The target is a bacterial hydrogenase maturation protease.

Target sequence: MGLVVKIEDLLHQKTCIVGMGNYLKRDDAAGLFVVEGLKKRGVPGGVILMNVEDVPENYAYQIAELDCDNVLIVDAVQSGGEVGSVLFGRLCEMEEIAGDYSTHKLSLALTGKILEKYHKKVWLLGIEVRDTGFGAGLSNEVNQSVRLICDLIVDYITEDQKEPVYEH

Starting binder sequence: MSNREKVEILYEALAKEYGEDISLSLRPDGDGLDNVVVTDESGKILKKLSKEEINEILEEAVK

The predicted pose of the binder on its target:
Amino acid sequence: MGLVVKIEDLLHQKTCIVGMGNYLKRDDAAGLFVVEGLKKRGVPGGVILMNVEDVPENYAYQIAELDCDNVLIVDAVQSGGEVGSVLFGRLCEMEEIAGDYSTHKLSLALTGKILEKYHKKVWLLGIEVRDTGFGAGLSNEVNQSVRLICDLIVDYITEDQKEPVYEH
Amino acid sequence: MSNREKVEILYEALAKEYGEDISLSLRPDGDGLDNVVVTDESGKILKKLSKEEINEILEEAVK
């Protein structure tokens, strides 16, 4: 299944979207800005939004107690792709693909193992970045990708809430 | 054409060629998309589409 179809299937189930990163490290904040963008748009109920900054493991048991089946983690990655590229997959599969795809890899791996133990499926929505130097704000390329992700997610959720009841 | 529609068109065309178990990565480029990369279930890159190839798929779908 492609990015669009798999995200749509995910959003039809009870899902928690978890943004992570560091607001003081430029593009490393990309995941946090996705969740902020979704909050600003007023995403309809049924989807839980959380920002955990750069300590997702401190929230792992809190997330495990939520009434959701899926946890979508949104994070900046450095996996060798071009800046601004958006990728989606199971967190465990992403860990097998390449070495250090994120400066938060150890924290993500621990968080993912805890959540999977509590029967949550953990997914990664990654945004390829380069500029993670000290500073606030996203580069133009990464900001465009944040907007794309927010628009896609809102579009899927909004269409799912419309009548008639068929889906695509 | 919305970005959702573009992604769906790209997936359907590429899944016919590479199988339904592929994944796409992609990047916004103004009002469009570029840097579409097709990977298999193991994360192996099967194809990197040029901007011309992306546009050709999208244009064919509107005919």

All structures and binding effects described here come from computation rather than measurement.

## Candidate 1: S42N

Per the model, binding after S42N moves neither up nor down. Binder S42, in a loop, only grazes target I97, and N42 has no lasting contact. Binder R4 gains packing against target E159 without evident benefit. The starting design remains the current lead.

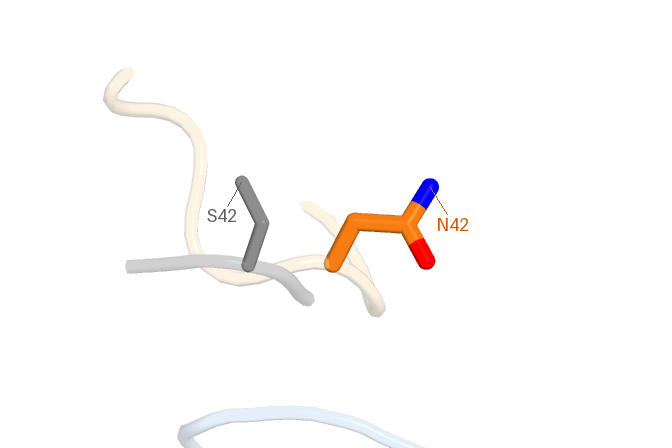
Close-up of S42N, with the old side chain gray and the new one orange; target residues, blue in these views, are too distant to appear. Dashes in these pictures mark polar contacts in a single prediction; the text goes by what most predictions agree on, which may be fewer bonds.

## Candidate 2: I22Y

According to the prediction, I22Y makes the binder worse at holding the target. Binder loop residue I22 brushes target M1 and G2, whereas the tyrosine variant cannot be placed reliably on the target. The larger ring may not fit, though such light contacts explain little. The edit is dropped.

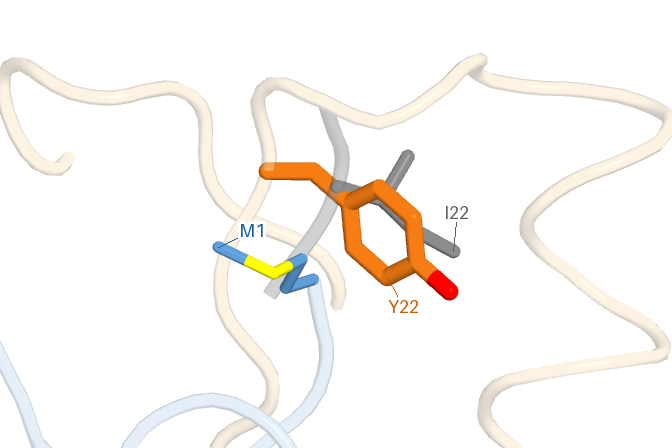
Close-up of I22Y with target M1.

## Candidate 3: R27I

R27I weakens predicted affinity. In the binder's first strand, R27 forms a salt bridge with target E82, hydrogen-bonds to the V83 backbone and lies against G84 and S85. Isoleucine offers neither the charge nor side-chain hydrogen bonds, which may be why the modelled binding mode becomes uncertain. R27 stays.

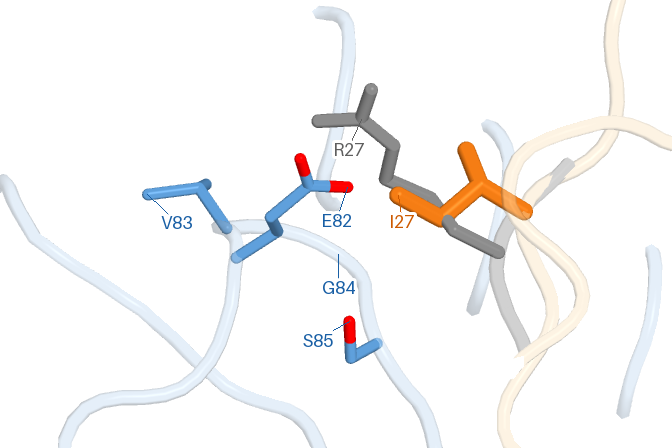
Close-up of R27I with target E82, V83, G84 and S85.

## Candidate 4: E8D

For E8D, the computed verdict is improved binding. Binder E8, in the first helix, rests against target V4 and near the like-charged target E8. The shorter aspartate keeps that acidic neighbour but exchanges the V4 contact for a hydrogen bond to target Y156. Binder V7 also gains contact with target L152, while binder L26 loses target L3. The new bond plausibly seats the helix better, and this candidate becomes the current lead.

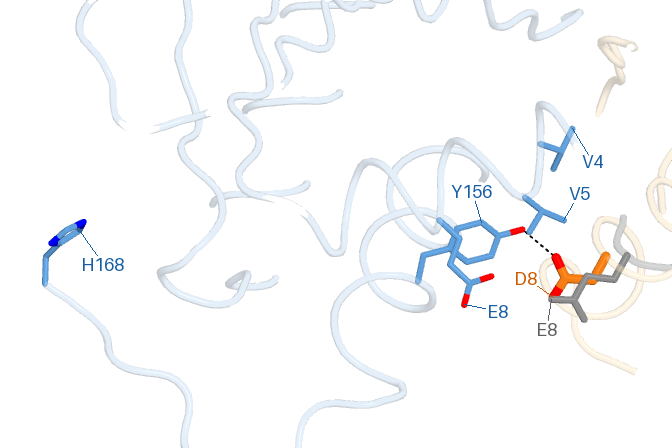
Close-up of E8D with target V4, V5, E8, Y156 and H168.

## Candidate 5: D21E

Modelled binding after D21E stays level with the current lead. Binder loop residue D21 has no persistent partner, while the longer glutamate reaches target G2 and L3. This added contact appears to count for little, and the edit is not kept.

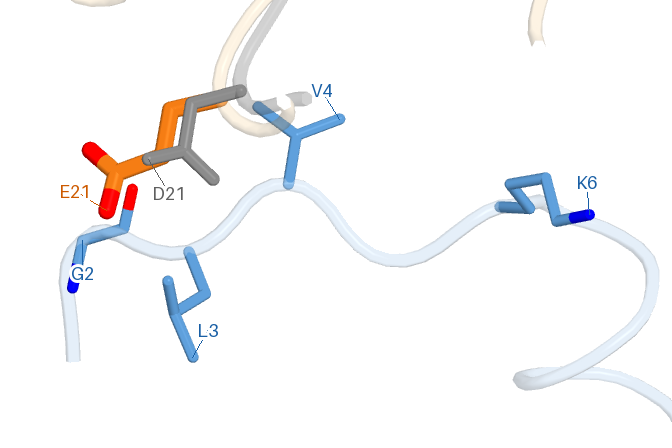
Close-up of D21E with target G2, L3, V4 and K6.

## Candidate 6: V7N+Y11L

The prediction has V7N+Y11L holding the target far less well. In the binder's first helix, V7 sits against target L152 and Y11 covers target V4 and V5. With both changed, no dependable complex emerges. A polar amide and the loss of a broad ring could each disrupt this hydrophobic patch, but their effects are not separated here. Both edits are discarded.

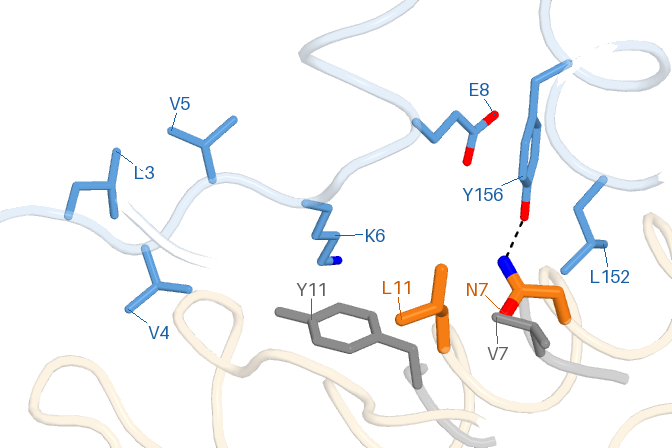
Close-up of V7N+Y11L with target L3, V4, V5, K6, E8, L152 and Y156.

## Candidate 7: L24F+L26F

L24F+L26F leaves predicted affinity about as it is. In the binder's first strand, L24 skims target V86, L87 and F88, and F24 skims only V86. F26 retains the backbone hydrogen bond from L26 to target V86 and adds packing against V86, L148 and L152. This nonpolar surface seems to tolerate a ring, but the pair brings no net gain and is set aside.

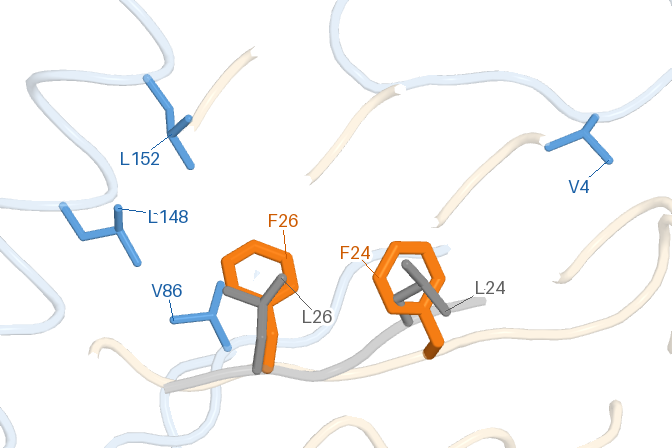
Close-up of L24F+L26F with target V4, V86, L148 and L152.

## Candidate 8: V7S

For V7S, the model calls binding greatly weakened. Binder V7 contacts target L152, and with serine the binder's placement becomes unreliable. Together with V7N+Y11L, this suggests that position 7 needs a nonpolar side chain against the target's leucine. V7 is retained.

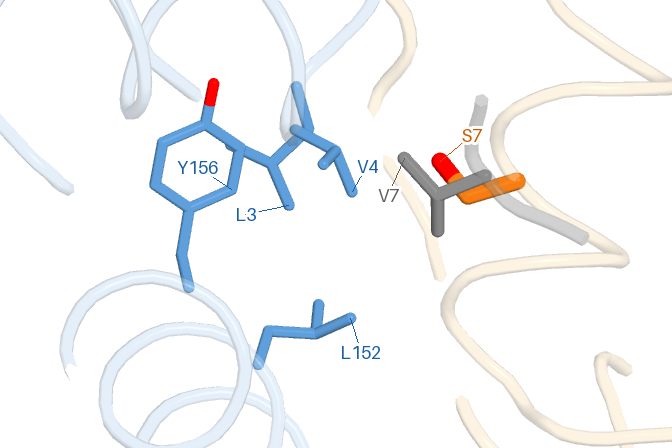
Close-up of V7S with target L3, V4, L152 and Y156.

## Candidate 9: E41I

Per the model, E41I shifts binding in neither direction. Binder loop residue E41 lies near the like-charged target E93, which isoleucine merely brushes. Any repulsion at this exposed edge is probably minor. The current lead is unchanged.

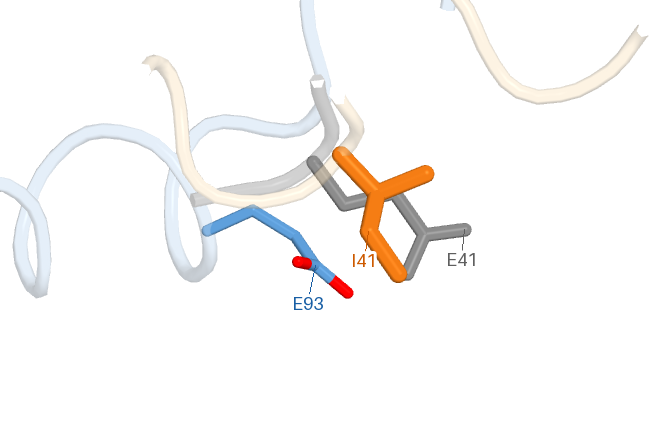
Close-up of E41I with target E93.

## Candidate 10: N35S

According to the prediction, N35S gives the binder a better hold. In the binder's second strand, N35 leans on target E82 and hydrogen-bonds to target S85, whereas the smaller serine hydrogen-bonds to E82. Binder K48 gains a salt bridge with E82, while binder R27 trades its bridge for packing against that residue. The gain may reflect this rearrangement around the target's carboxylate. The current lead now carries E8D+N35S.

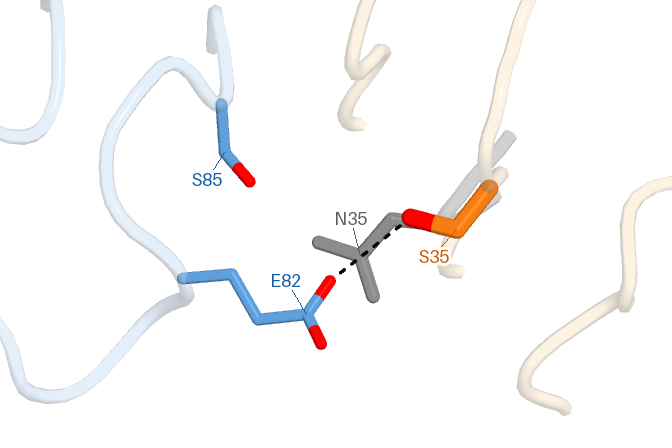
Close-up of N35S with target E82 and S85.

## Candidate 11: R4I+E41D

R4I+E41D sharply lowers predicted affinity. Binder R4, in the first helix, forms salt bridges with target E8, E159 and D160 and packs against D155, Y156 and E159. I4 keeps only the D155 and Y156 packing. Binder V7 also loses target L152, and binder D8 loses its bond to target Y156. At binder position 41, a faint touch on target G2 disappears. Removing a positive charge from an acidic patch is the likelier cause, although neither edit is tested alone. Neither is kept.

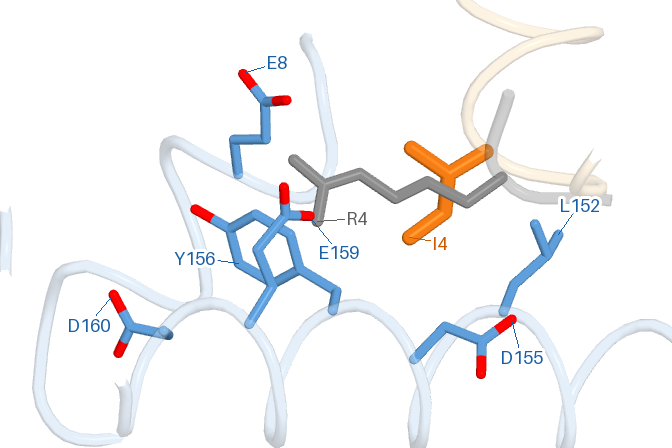
Close-up of R4I with target E8, L152, D155, Y156, E159 and D160.

## Candidate 12: R4K+S25I

For R4K+S25I, the computed verdict is stronger binding. Binder K4 preserves the packing against target D155, Y156 and E159 and the salt bridge to E159, but not the bridges to E8 and D160. In the binder's first strand, S25 only skims target V86 and L87, whereas I25 settles against L87. Binder D34 also comes near the like-charged target E82. Retained positive charge and added hydrophobic contact plausibly suit these sites, though neither edit can be credited alone. Both join the current lead.

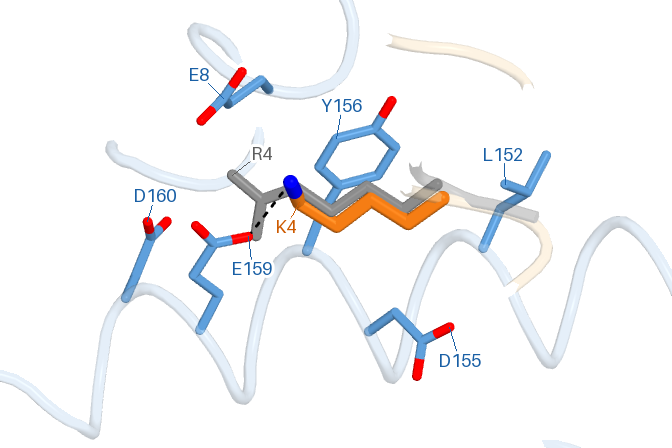
Close-up of R4K with target E8, L152, D155, Y156, E159 and D160.

## Candidate 13: S42N

In this new background, modelled binding after S42N neither rises nor falls. The binder again loses only a glancing contact with target I97, suggesting that this loop position contributes little. S42 stays.

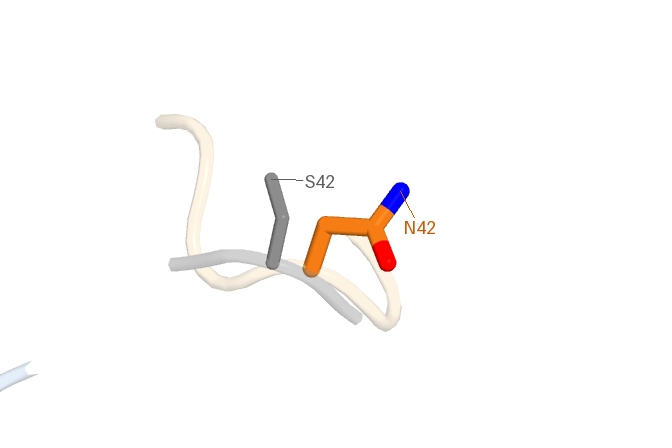
Close-up of S42N, with no target residue near enough to be drawn.

## Candidate 14: K48R

The prediction has K48R holding the target no better and no worse. K48, in the binder's third strand, forms a salt bridge with target E82, while arginine finds no stable partner. That bridge therefore seems dispensable, and may not be the source of the N35S gain. K48 stays.

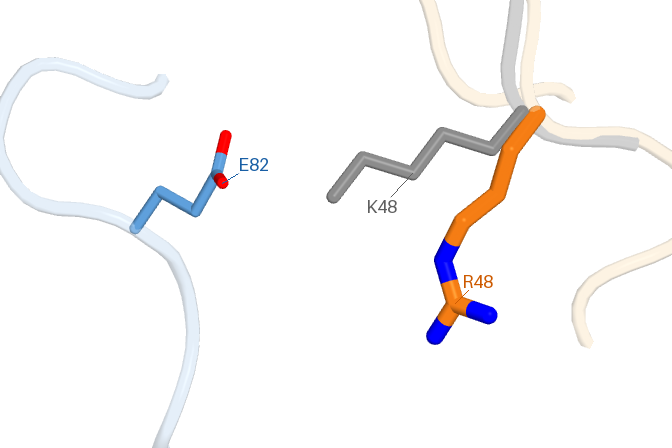
Close-up of K48R with target E82.

## Candidate 15: N3F+D21L

N3F+D21L greatly reduces predicted affinity. N3, in the binder's first helix, lies against target L148 and L152 and hydrogen-bonds to D151. Phenylalanine keeps the packing but cannot make the bond. Binder position 21 goes from no lasting contact to grazing target G2. Binder K4 shifts its packing from target E159 to L152, while binder V7 loses target L152 and binder L26 loses target L148. The bulky ring may displace the helix, but a contribution from D21L cannot be excluded. Both edits are dropped.

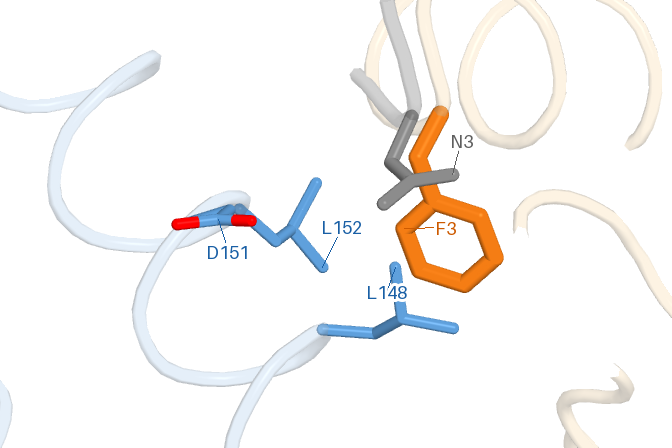
Close-up of N3F with target L148, D151 and L152.

## Candidate 16: G30E+T39I

For G30E+T39I, the model calls binding essentially unchanged. The backbone of binder loop residue G30 hydrogen-bonds to target Q144, whereas E30 only brushes N140 and Q144. In the binder's second strand, T39 has no steady partner and I39 grazes target L3. Binder Y11 loses target V5, and binder I25 loses target L87. The contacts do not explain why these losses cost so little. The current lead stands.

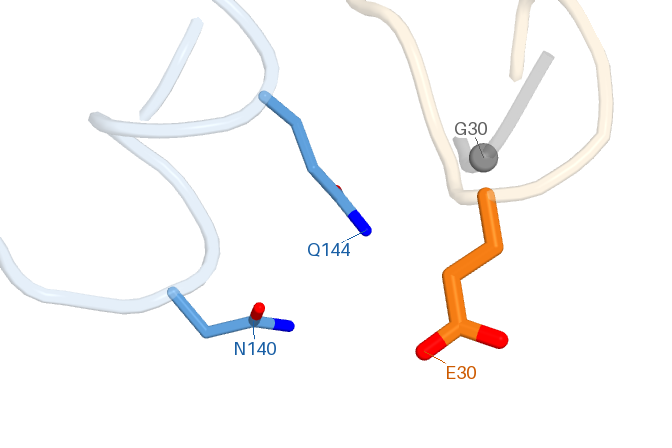
Close-up of G30E with target N140 and Q144.

## Candidate 17: D21E+V62T

Per the model, binding after D21E+V62T remains level with the current lead. Binder position 21 gains only a light touch on target M1. Position 62, in the binder's second helix, makes no sustained target contact with either side chain. Both sites appear peripheral, and neither edit is kept.

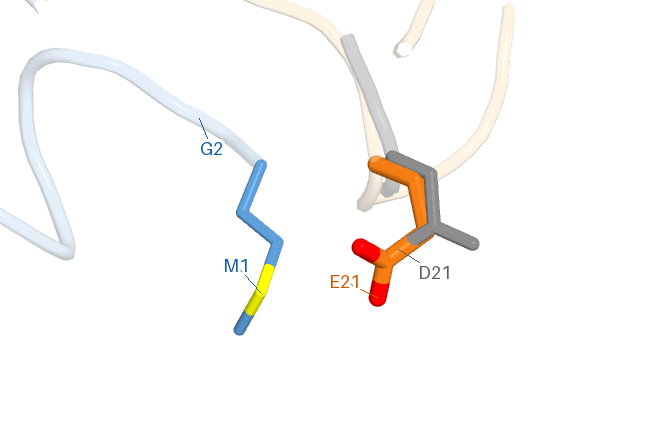
Close-up of D21E with target M1 and G2.

## Final design

The best design is candidate 12, carrying R4K+E8D+S25I+N35S. It is predicted to bind far better than the starting design, with a confidently modelled interface.

Final binder sequence: MSNKEKVDILYEALAKEYGEDISLILRPDGDGLDSVVVTDESGKILKKLSKEEINEILEEAVK

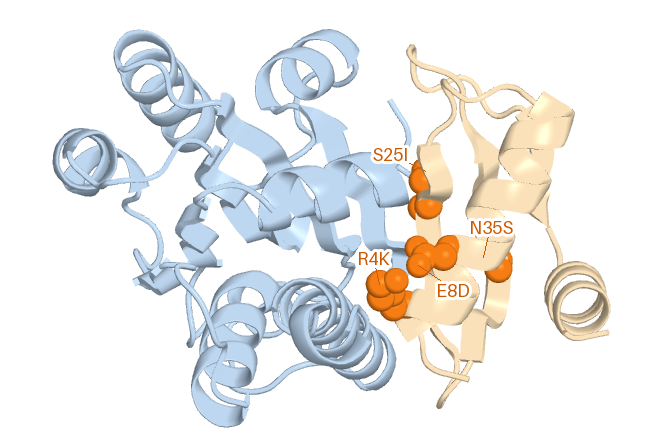
The whole final complex, with the target pale blue, the binder pale orange and side chains that differ from the start as orange spheres.

## What the predictions favor

The binder's first helix and first strand carry most of the interface. On the helix, the predictions favor nonpolar V7 against target V4 and L152, and aspartate over glutamate at position 8, where it bonds to target Y156. Less directly, they support a positive side chain at position 4 beside target E159, a small hydrogen-bonding residue at position 3 beside target D151, and Y11 over target V4 and V5.

On the strand, binder L26 pairs its backbone with target V86, flanked by hydrophobic I25 against target L87 and R27 reaching the backbone of target V83. Binder P28, never varied, rests against target Q144, S145 and L148. Nearby, serine is preferred to asparagine at binder position 35, by target E82.

Substitutions to avoid are polar residues at binder position 7, tyrosine at 22 and isoleucine at 27, and probably also loss of charge at 4 and aromatic bulk at 3. Added contacts alone do not ensure better predicted binding, and single edits at binder positions 21, 41, 42 and 48 make little difference.